Q: The target is a cupin type-2 domain-containing protein from an unclassified Bosea.

Target sequence: MRVIQPNSELEKWREGVLTSMRISAVVGSHQLCIFEQLCQPGLGAPMHAHTVEEILEVVEGQAEIRIEDEVMSVLPNQSVIVPAGSRHGFTNSGAGTLKVRATLASPVFEASYDDSEEVKRRYSPDAPP

Starting antibody Fv, numbered sequentially along each chain: VH: EVQLVESGGGLVQPGGSLRLSCAASGFTFSDYNIHWVRQAPGKGLEWVAVIYSANGNTAYADSVKGRFTISADTSKNTAYLQMNSLRAEDTAVYYCARNSKPALSRLAYWGQGTLVTVSS VL: DIQMTQSPSSLSASVGDRVTITCRASQDIRNELAWYQQKPGKAPKLLIYSASKLKSGVPSRFSGSGSGTDFTLTISSLQPEDFATYYCQQWFTKPYTFGQGTKVEIK

Computed backbone of the complex, before any changes:
Amino acid sequence: MRVIQPNSELEKWREGVLTSMRISAVVGSHQLCIFEQLCQPGLGAPMHAHTVEEILEVVEGQAEIRIEDEVMSVLPNQSVIVPAGSRHGFTNSGAGTLKVRATLASPVFEASYDDSEEVKRRYSPDAPP
Amino acid sequence: EVQLVESGGGLVQPGGSLRLSCAASGFTFSDYNIHWVRQAPGKGLEWVAVIYSANGNTAYADSVKGRFTISADTSKNTAYLQMNSLRAEDTAVYYCARNSKPALSRLAYWGQGTLVTVSS
Amino acid sequence: DIQMTQSPSSLSASVGDRVTITCRASQDIRNELAWYQQKPGKAPKLLIYSASKLKSGVPSRFSGSGSGTDFTLTISSLQPEDFATYYCQQWFTKPYTFGQGTKVEIK
């Protein structure tokens, strides 16, 4: 059994959004990844989709989350299930920092964004050493 | 190469039924959403239905809701549109179309269309 | 349902002209709009997505602008292959409605 330690290093994902990959193929996961994001007020994730199911949990702060045509306010200790292939995004609707935790049914991150033709991919098993 | 080929169009009487097929190739079918869009002769485009291949969810335009059913057979890389209780206003060329990337809000790939004529 | 109204319904233009087509949504759709080109007997072809993003392989003479309810497709210098019908489509909420179309014809 290997205990995975917290990683305090954060990646600037986009302006006002920092990401910490907690569990992925990089640390030996075969089926899931888990990451956390810290989002400044008014910022978050633009509309995008994954080919796999995602669970979004609000850990701290307040989020407005959109899945397809539905928009909900999501508070700490609440979660939403994003169906595979569904367009979604979220915004920090609070005054402080939003912390979200995402779990994907894939050992790597992959996303297709509405505003680009490129697929964003991270932590692939085929990534350079 | 991505290809979508519609089939199953034809002449049908009002109140009749038809099933359209959309045979897909050149991509992983379960990663994409399939839409049906129709165009009456000399008229504009009308969005009809979508199926989310990854989760099986569907949605329909109000004009066809309750009469049309979209479905997919992932093992055959094929989507279907079951059209029941057909009316004269359902006469159109029916296109199937796919988004450019999984679950994105744009239709980048289209079939050639299949004509459905509803006439006595 | 969100209604999409295009203007004009048709226009005549010469090669080299600047052409402007508008699309108005019946409610705020943010930037969730696509533009398509359709030639007679052919399937539509995607030009613009997210109101202003040019699809790969589409000539740079095409551009899109707008947000909210008012959107514009511009062809900066009309070419012979651009004579077609143009459609907008909103992606904000189902049903994903199209505009009625704008036919661009040779003057």
């Amino acid at each position: 059994m290997r205990v995975i330690q917290p990683n305090s290093e954060l990646e600037k994902w986009r302006e006002g959004v920092l990401t910490s990959m907690r569990i992925s193929a990089v640390v030996g996961s075969h089926q899931l990844c888990i990451f956390e994001q810290l989002c400044q007020p008014g910022l978050g994730a633009p509309m995008h989709a994954h080919t796999v199911e995602e669970i979004l949990e609000v850990v701290e702060g307040q989020a407005e989350i959109r899945i397809e045509d539905e928009v909900m306010s999501v508070l700490p200790n609440q979660s939403v299930i994003v169906p595979a292939g569904s367009r979604h995004g979220f915004t920090n609707s609070g005054a402080g920092t939003l912390k979200v935790r995402a779990t994907l049914a894939s050992p790597v991150f992959e996303a297709s964004y509405d505003d680009s033709e490129e697929v964003k991919r991270r932590y692939s098993p085929d990534a350079p050493p | 190469e991505v290809q979508l080929v519609e089939s199953g169009g034809g002449l049908v009487q009002p109140g009749g039924s038809l099933r359209l097929s959309c045979a897909a190739s050149g991509f992983t079918f379960s990663d994409y959403n399939i839409h049906w869009v129709r165009q009456a002769p000399g008229k504009g485009l009308e969005w009809v239905a979508v199926i989310y291949s990854a989760n099986g969810n569907t949605a329909y335009a109000d004009s066809v809701k309750g009469r049309f059913t979209i479905s997919a057979d992932t093992s055959k890389n094929t989507a279907y549109l079951q059209m029941n209780s057909l009316r004269a206003e359902d006469t159109a060329v029916y296109y199937c179309a796919r988004n450019s990337k999984p679950a994105l809000s744009r239709l980048a790939y289209w079939g050639q269309g299949t004509l459905v004529t509803v006439s006595s | 349902d969100i209604q999409m109204t295009q203007s004009p319904s048709s226009l005549s233009a010469s090669v080299g002209d600047r052409v402007t087509i508008t699309c108005r949504a019946s409610q705020d759709i943010r930037n969730e709009l696509a533009w398509y080109q359709q030639k007679p007997g052919k399937a539509p072809k995607l030009l613009i997505y997210s109101a202003s993003k040019l699809k790969s392989g589409v000539p740079s003479r095409f551009s899109g602008s707008g947000s909210g309810t008012d959107f514009t497709l511009t062809i900066s210098s009309l070419q012979p292959e651009d004579f077609a019908t143009y459609y907008c489509q909103q992606w904000f909420t189902k049903p994903y409605t199209f505009g009625q179309g704008t036919k661009v014809e040779i003057k």

A: All structures and changes in binding here are a model's predictions, not measurements.

Q: Light-chain Phe92 rests against the target's Arg66 and hydrogen-bonds to it through its backbone. What does F92L do?

A: The design ranks far lower, and the model cannot place it reliably. Leucine has the same backbone, so the likely loss is the aromatic ring, whose flat face suits arginine.

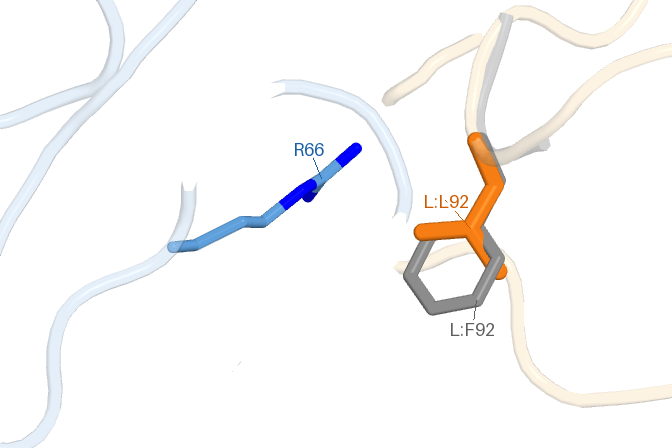
Light-chain F92L, laid onto the earlier pose near Arg66, with the old side chain gray, the new one orange and the target blue. The close-ups each come from a single predicted structure, whose polar contacts are dashed; the text goes by what most predictions agree on, which may be fewer bonds.

Q: What about light-chain E32Q/K55R? Glu32 forms salt bridges with the target's Arg66 and Arg87, close to the like-charged Asp114; Lys55 only grazes its Glu117.

A: Binding becomes much less likely, by the model, and no dependable pose emerges. Neutral glutamine cannot form those salt bridges, which is the probable cause, though the replacements are not separated.

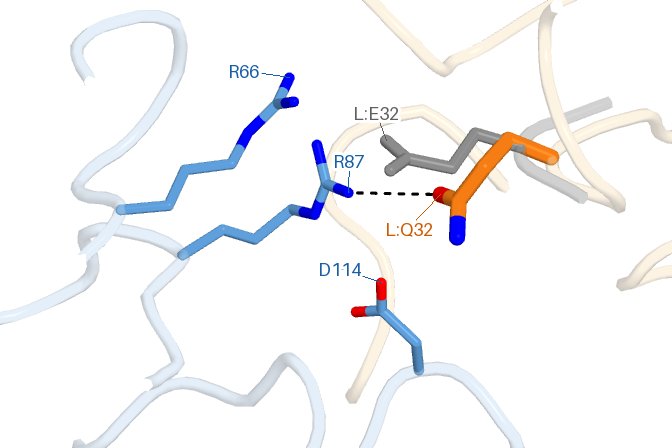
Light-chain E32Q with the target's Arg66, Arg87 and Asp114.

Q: And light-chain L54F/Y96L? Leu54 hardly reaches the target's Glu117, while Tyr96 hydrogen-bonds to its Glu68.

A: This ranks far lower, with an uncertain pose. Leucine gives up a polar ring at 96 and phenylalanine adds bulk at 54; either could be responsible.

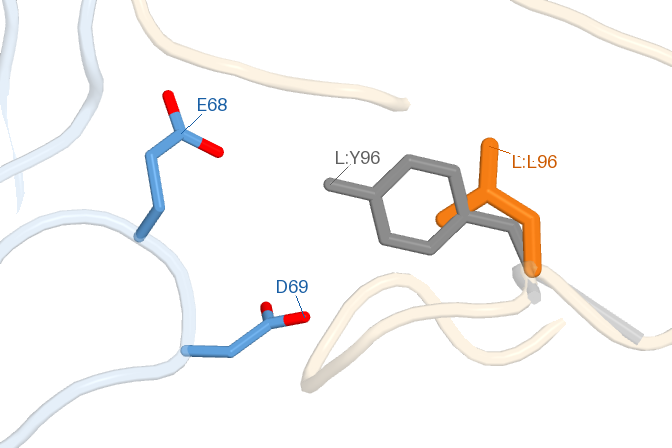
Light-chain Y96L, laid onto the earlier pose, with the target's Glu68 and Asp69.

Q: In the third heavy-chain loop, Lys101 lies against the target's Ser112 and Val119. How does K101N fare?

A: The modelled interaction gets stronger, making this the incumbent. Asn101 hydrogen-bonds to the backbone of the target's Glu117, and light-chain Ser56 gains a bond to that residue too, although heavy-chain Ser105 loses its bond to Asp114. A short amide seems to fit this loop better than a lysine that made no salt bridge.

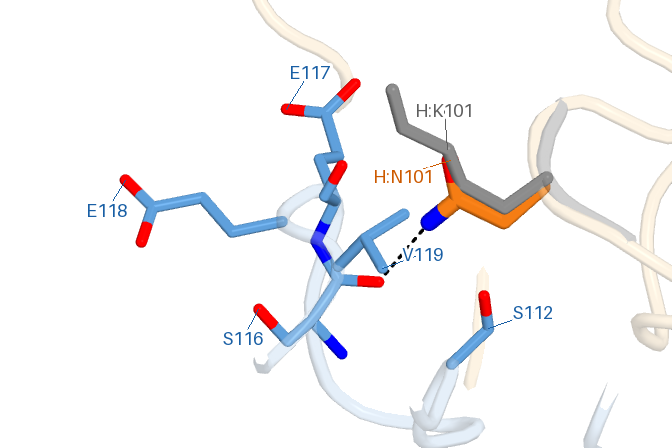
Heavy-chain K101N with the target's Ser112, Glu117 and Val119.

Q: What if heavy-chain R106Q joins light-chain Y49H? Arg106 hydrogen-bonds to the backbone of the target's Asp114 and Ser116, and framework Tyr49 covers its Asp115, Ser116 and Glu117.

A: The design falls far below the incumbent and has no trustworthy pose. Both replacements shorten side chains holding one acidic loop, and one removes a positive charge, so both are plausible culprits.

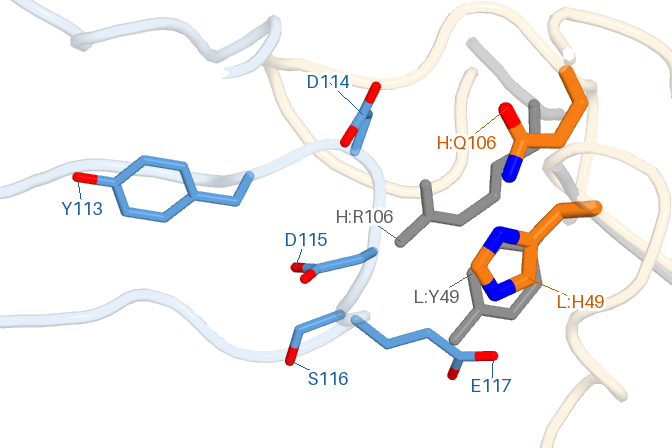
Light-chain Y49H and heavy-chain R106Q beside target residues Tyr113 to Glu117.

Q: Heavy-chain Leu104 contacts the target's Ser112, Tyr113 and Asp114, while Ser105 brushes its Arg87 and Asp114. What follows from L104V/S105Y?

A: By the model, it is much less likely to bind, and its placement is unresolved. Tyrosine may crowd a spot that fits serine, but valine's share is unknown.

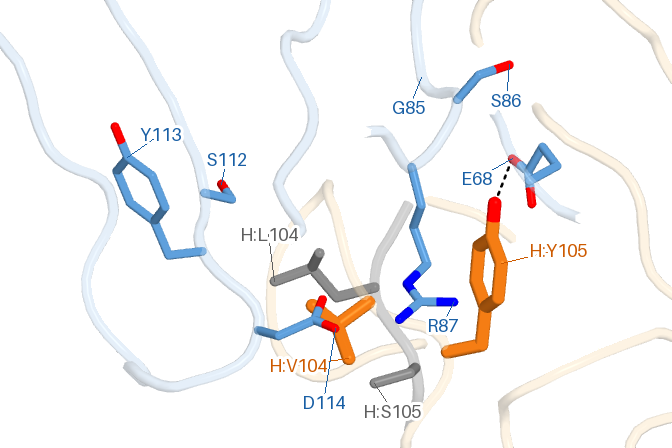
Heavy-chain L104V/S105Y near the target's Arg87, Ser112, Tyr113 and Asp114.

Q: Take those same positions, heavy-chain Leu104 against target residues 112 to 114 and light-chain Tyr96 bonded to Glu68. What about heavy-chain L104T with light-chain Y96H?

A: It ranks higher and becomes the incumbent. Thr104 retains contact only with Ser112, His96 has no lasting target contact, and heavy-chain Ser105 regains its bond to Asp114. Smaller polar residues may let the loops settle, but the contacts explain little and neither replacement can take sole credit. Evidently the tyrosine's bond to Glu68 is dispensable here.

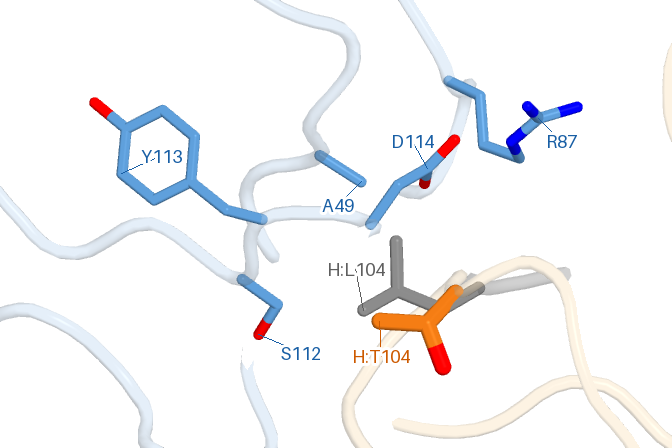
Heavy-chain L104T with the target's Ser112, Tyr113 and Asp114.

Q: Light-chain Tyr49 still spans the target's Asp115 to Glu117. What does Y49N do alone?

A: The modelled interaction gets weaker. Asn49 just grazes Glu117, and heavy-chain Ser105 and Arg106 lose their bonds to Asp114 and Ser116, respectively. New heavy-chain contacts with the target's Ser86, Ser112 and Tyr113 do not compensate. The broad ring probably supports the whole acidic loop.

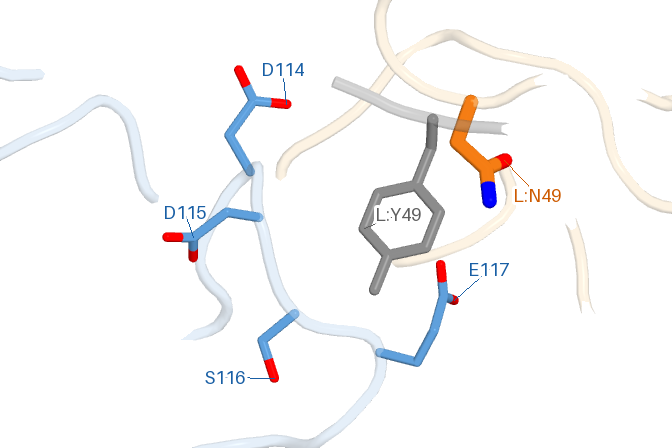
Light-chain Y49N beside target residues Asp114 to Glu117.

Q: Light-chain Ser56 bonds to the target's Glu117 through both backbone and side chain. And S56Y?

A: The ranking is about level, so the incumbent stays. Tyr56 keeps only the backbone bond, suggesting that the serine hydroxyl matters little.

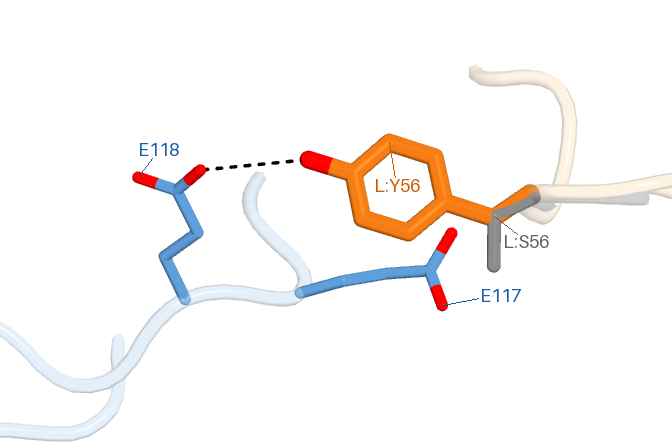
Light-chain S56Y with the target's Glu117 and Glu118.

Q: How about light-chain E32D/K94N? Glu32 pairs with the target's Arg66 and Arg87; Lys94 forms salt bridges with its Glu68 and Asp69, plus a backbone bond to Asp69.

A: It ranks far lower, without a convincing pose. Aspartate keeps the charge but may fall short of the arginines, while asparagine removes the charge facing two acids. Either might account for the drop.

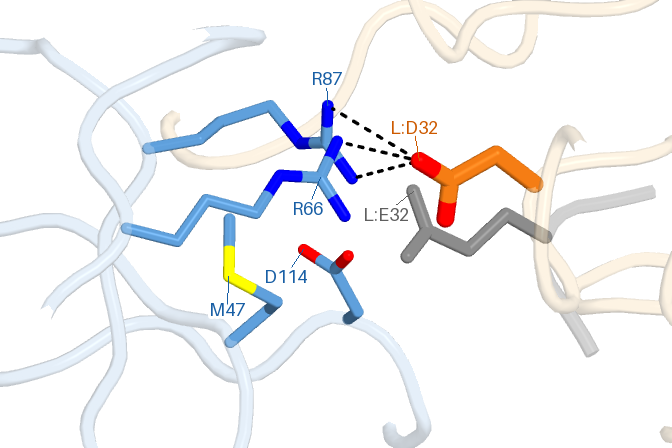
Light-chain E32D with the target's Met47, Arg66, Arg87 and Asp114.

Q: Heavy-chain Ser105 currently hydrogen-bonds to the target's Asp114. What happens with S105F?

A: The design is less likely to bind, by the model. Phe105 leans on Arg87, and heavy-chain Thr104 and light-chain Trp91 gain contacts, but the hydrogen bond goes. Since K101N ranked higher despite losing that bond, bulk may be the greater problem, as suspected with tyrosine.

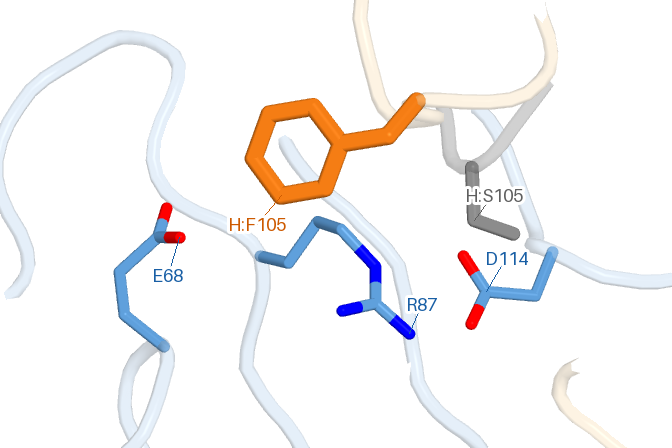
Heavy-chain S105F with the target's Glu68, Arg87 and Asp114.

Q: What does light-chain E32M do by itself, where glutamate bridges the target's Arg66 and Arg87?

A: The modelled interaction gets much weaker. Met32 touches the target's Met47, but both salt bridges vanish. Contacts shift elsewhere too, with light-chain Tyr49 leaving Asp115. Together with the glutamine and aspartate designs, this suggests a need for both negative charge and reach.

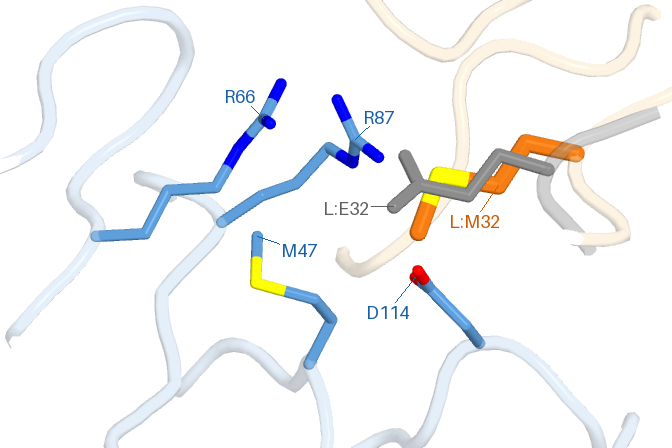
Light-chain E32M with the target's Met47, Arg66, Arg87 and Asp114.

Q: Heavy-chain Asn33 makes only glancing contact with the target's Gly85. What about N33E?

A: That ranks far lower, and the model finds no reliable pose. So slight a contact does not explain it; perhaps a longer, charged side chain is hard to accommodate there.

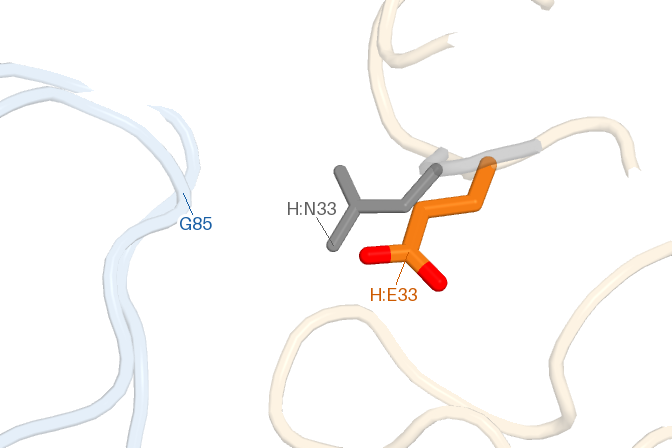
Heavy-chain N33E beside the target's Gly85.

Q: And heavy-chain S53L with light-chain T93K? Ser53 has no consistent target contact, and Thr93 hydrogen-bonds to the target's Asp69.

A: This ranks higher and takes over as the incumbent. Leu53 still makes no steady contact, Lys93 lies against Asp69, and heavy-chain Asn55 gains a bond to the target's Ser86. Positive charge may suit that acidic patch, though no new salt bridge appears and the two replacements cannot be disentangled.

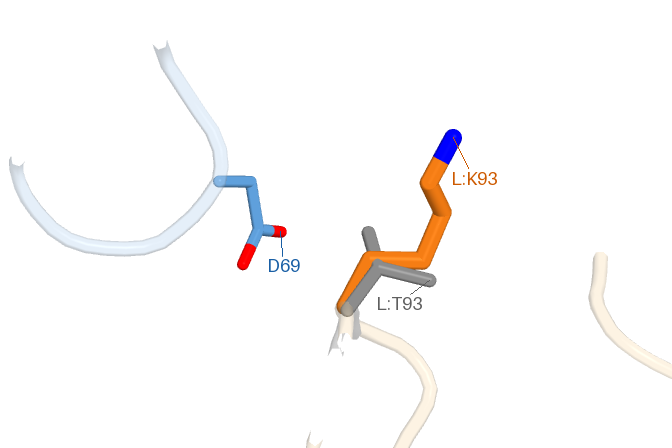
Light-chain T93K with the target's Asp69.

Q: Which design is best overall?

A: That one, carrying heavy-chain S53L/K101N/L104T and light-chain T93K/Y96H. It ranks far higher than the start, with a confidently predicted interface.

Final sequence: VH: EVQLVESGGGLVQPGGSLRLSCAASGFTFSDYNIHWVRQAPGKGLEWVAVIYLANGNTAYADSVKGRFTISADTSKNTAYLQMNSLRAEDTAVYYCARNSNPATSRLAYWGQGTLVTVSS VL: DIQMTQSPSSLSASVGDRVTITCRASQDIRNELAWYQQKPGKAPKLLIYSASKLKSGVPSRFSGSGSGTDFTLTISSLQPEDFATYYCQQWFKKPHTFGQGTKVEIK

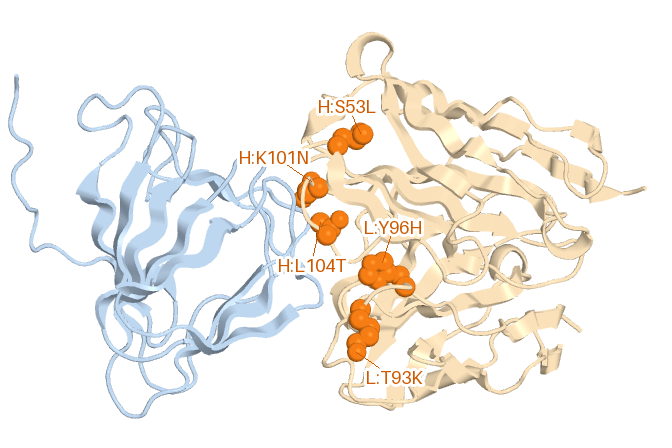
The final complex, target pale blue and binder pale orange, with side chains that differ from the start as orange spheres.

Q: What does this target want from a binder?

A: The predictions favor a glutamate at light-chain 32, reaching the target's Arg66 and Arg87, and an aromatic ring at light-chain 92 against Arg66. Along the target's loop from Asp114 to Glu117, they favor tyrosine at light-chain 49, asparagine at heavy-chain 101 and a small residue at heavy-chain 105.

Evidence from paired replacements is less certain. It supports keeping heavy-chain Arg106 on that loop and light-chain Lys93 and Lys94 by the target's Glu68 and Asp69, and it favors heavy-chain Thr104 together with light-chain His96. Light-chain 56 accepts serine or tyrosine.

The predictions argue against neutralizing light-chain Glu32, stripping the rings from light-chain 49 or 92, placing a bulky aromatic at heavy-chain 105, or putting glutamate at heavy-chain 33.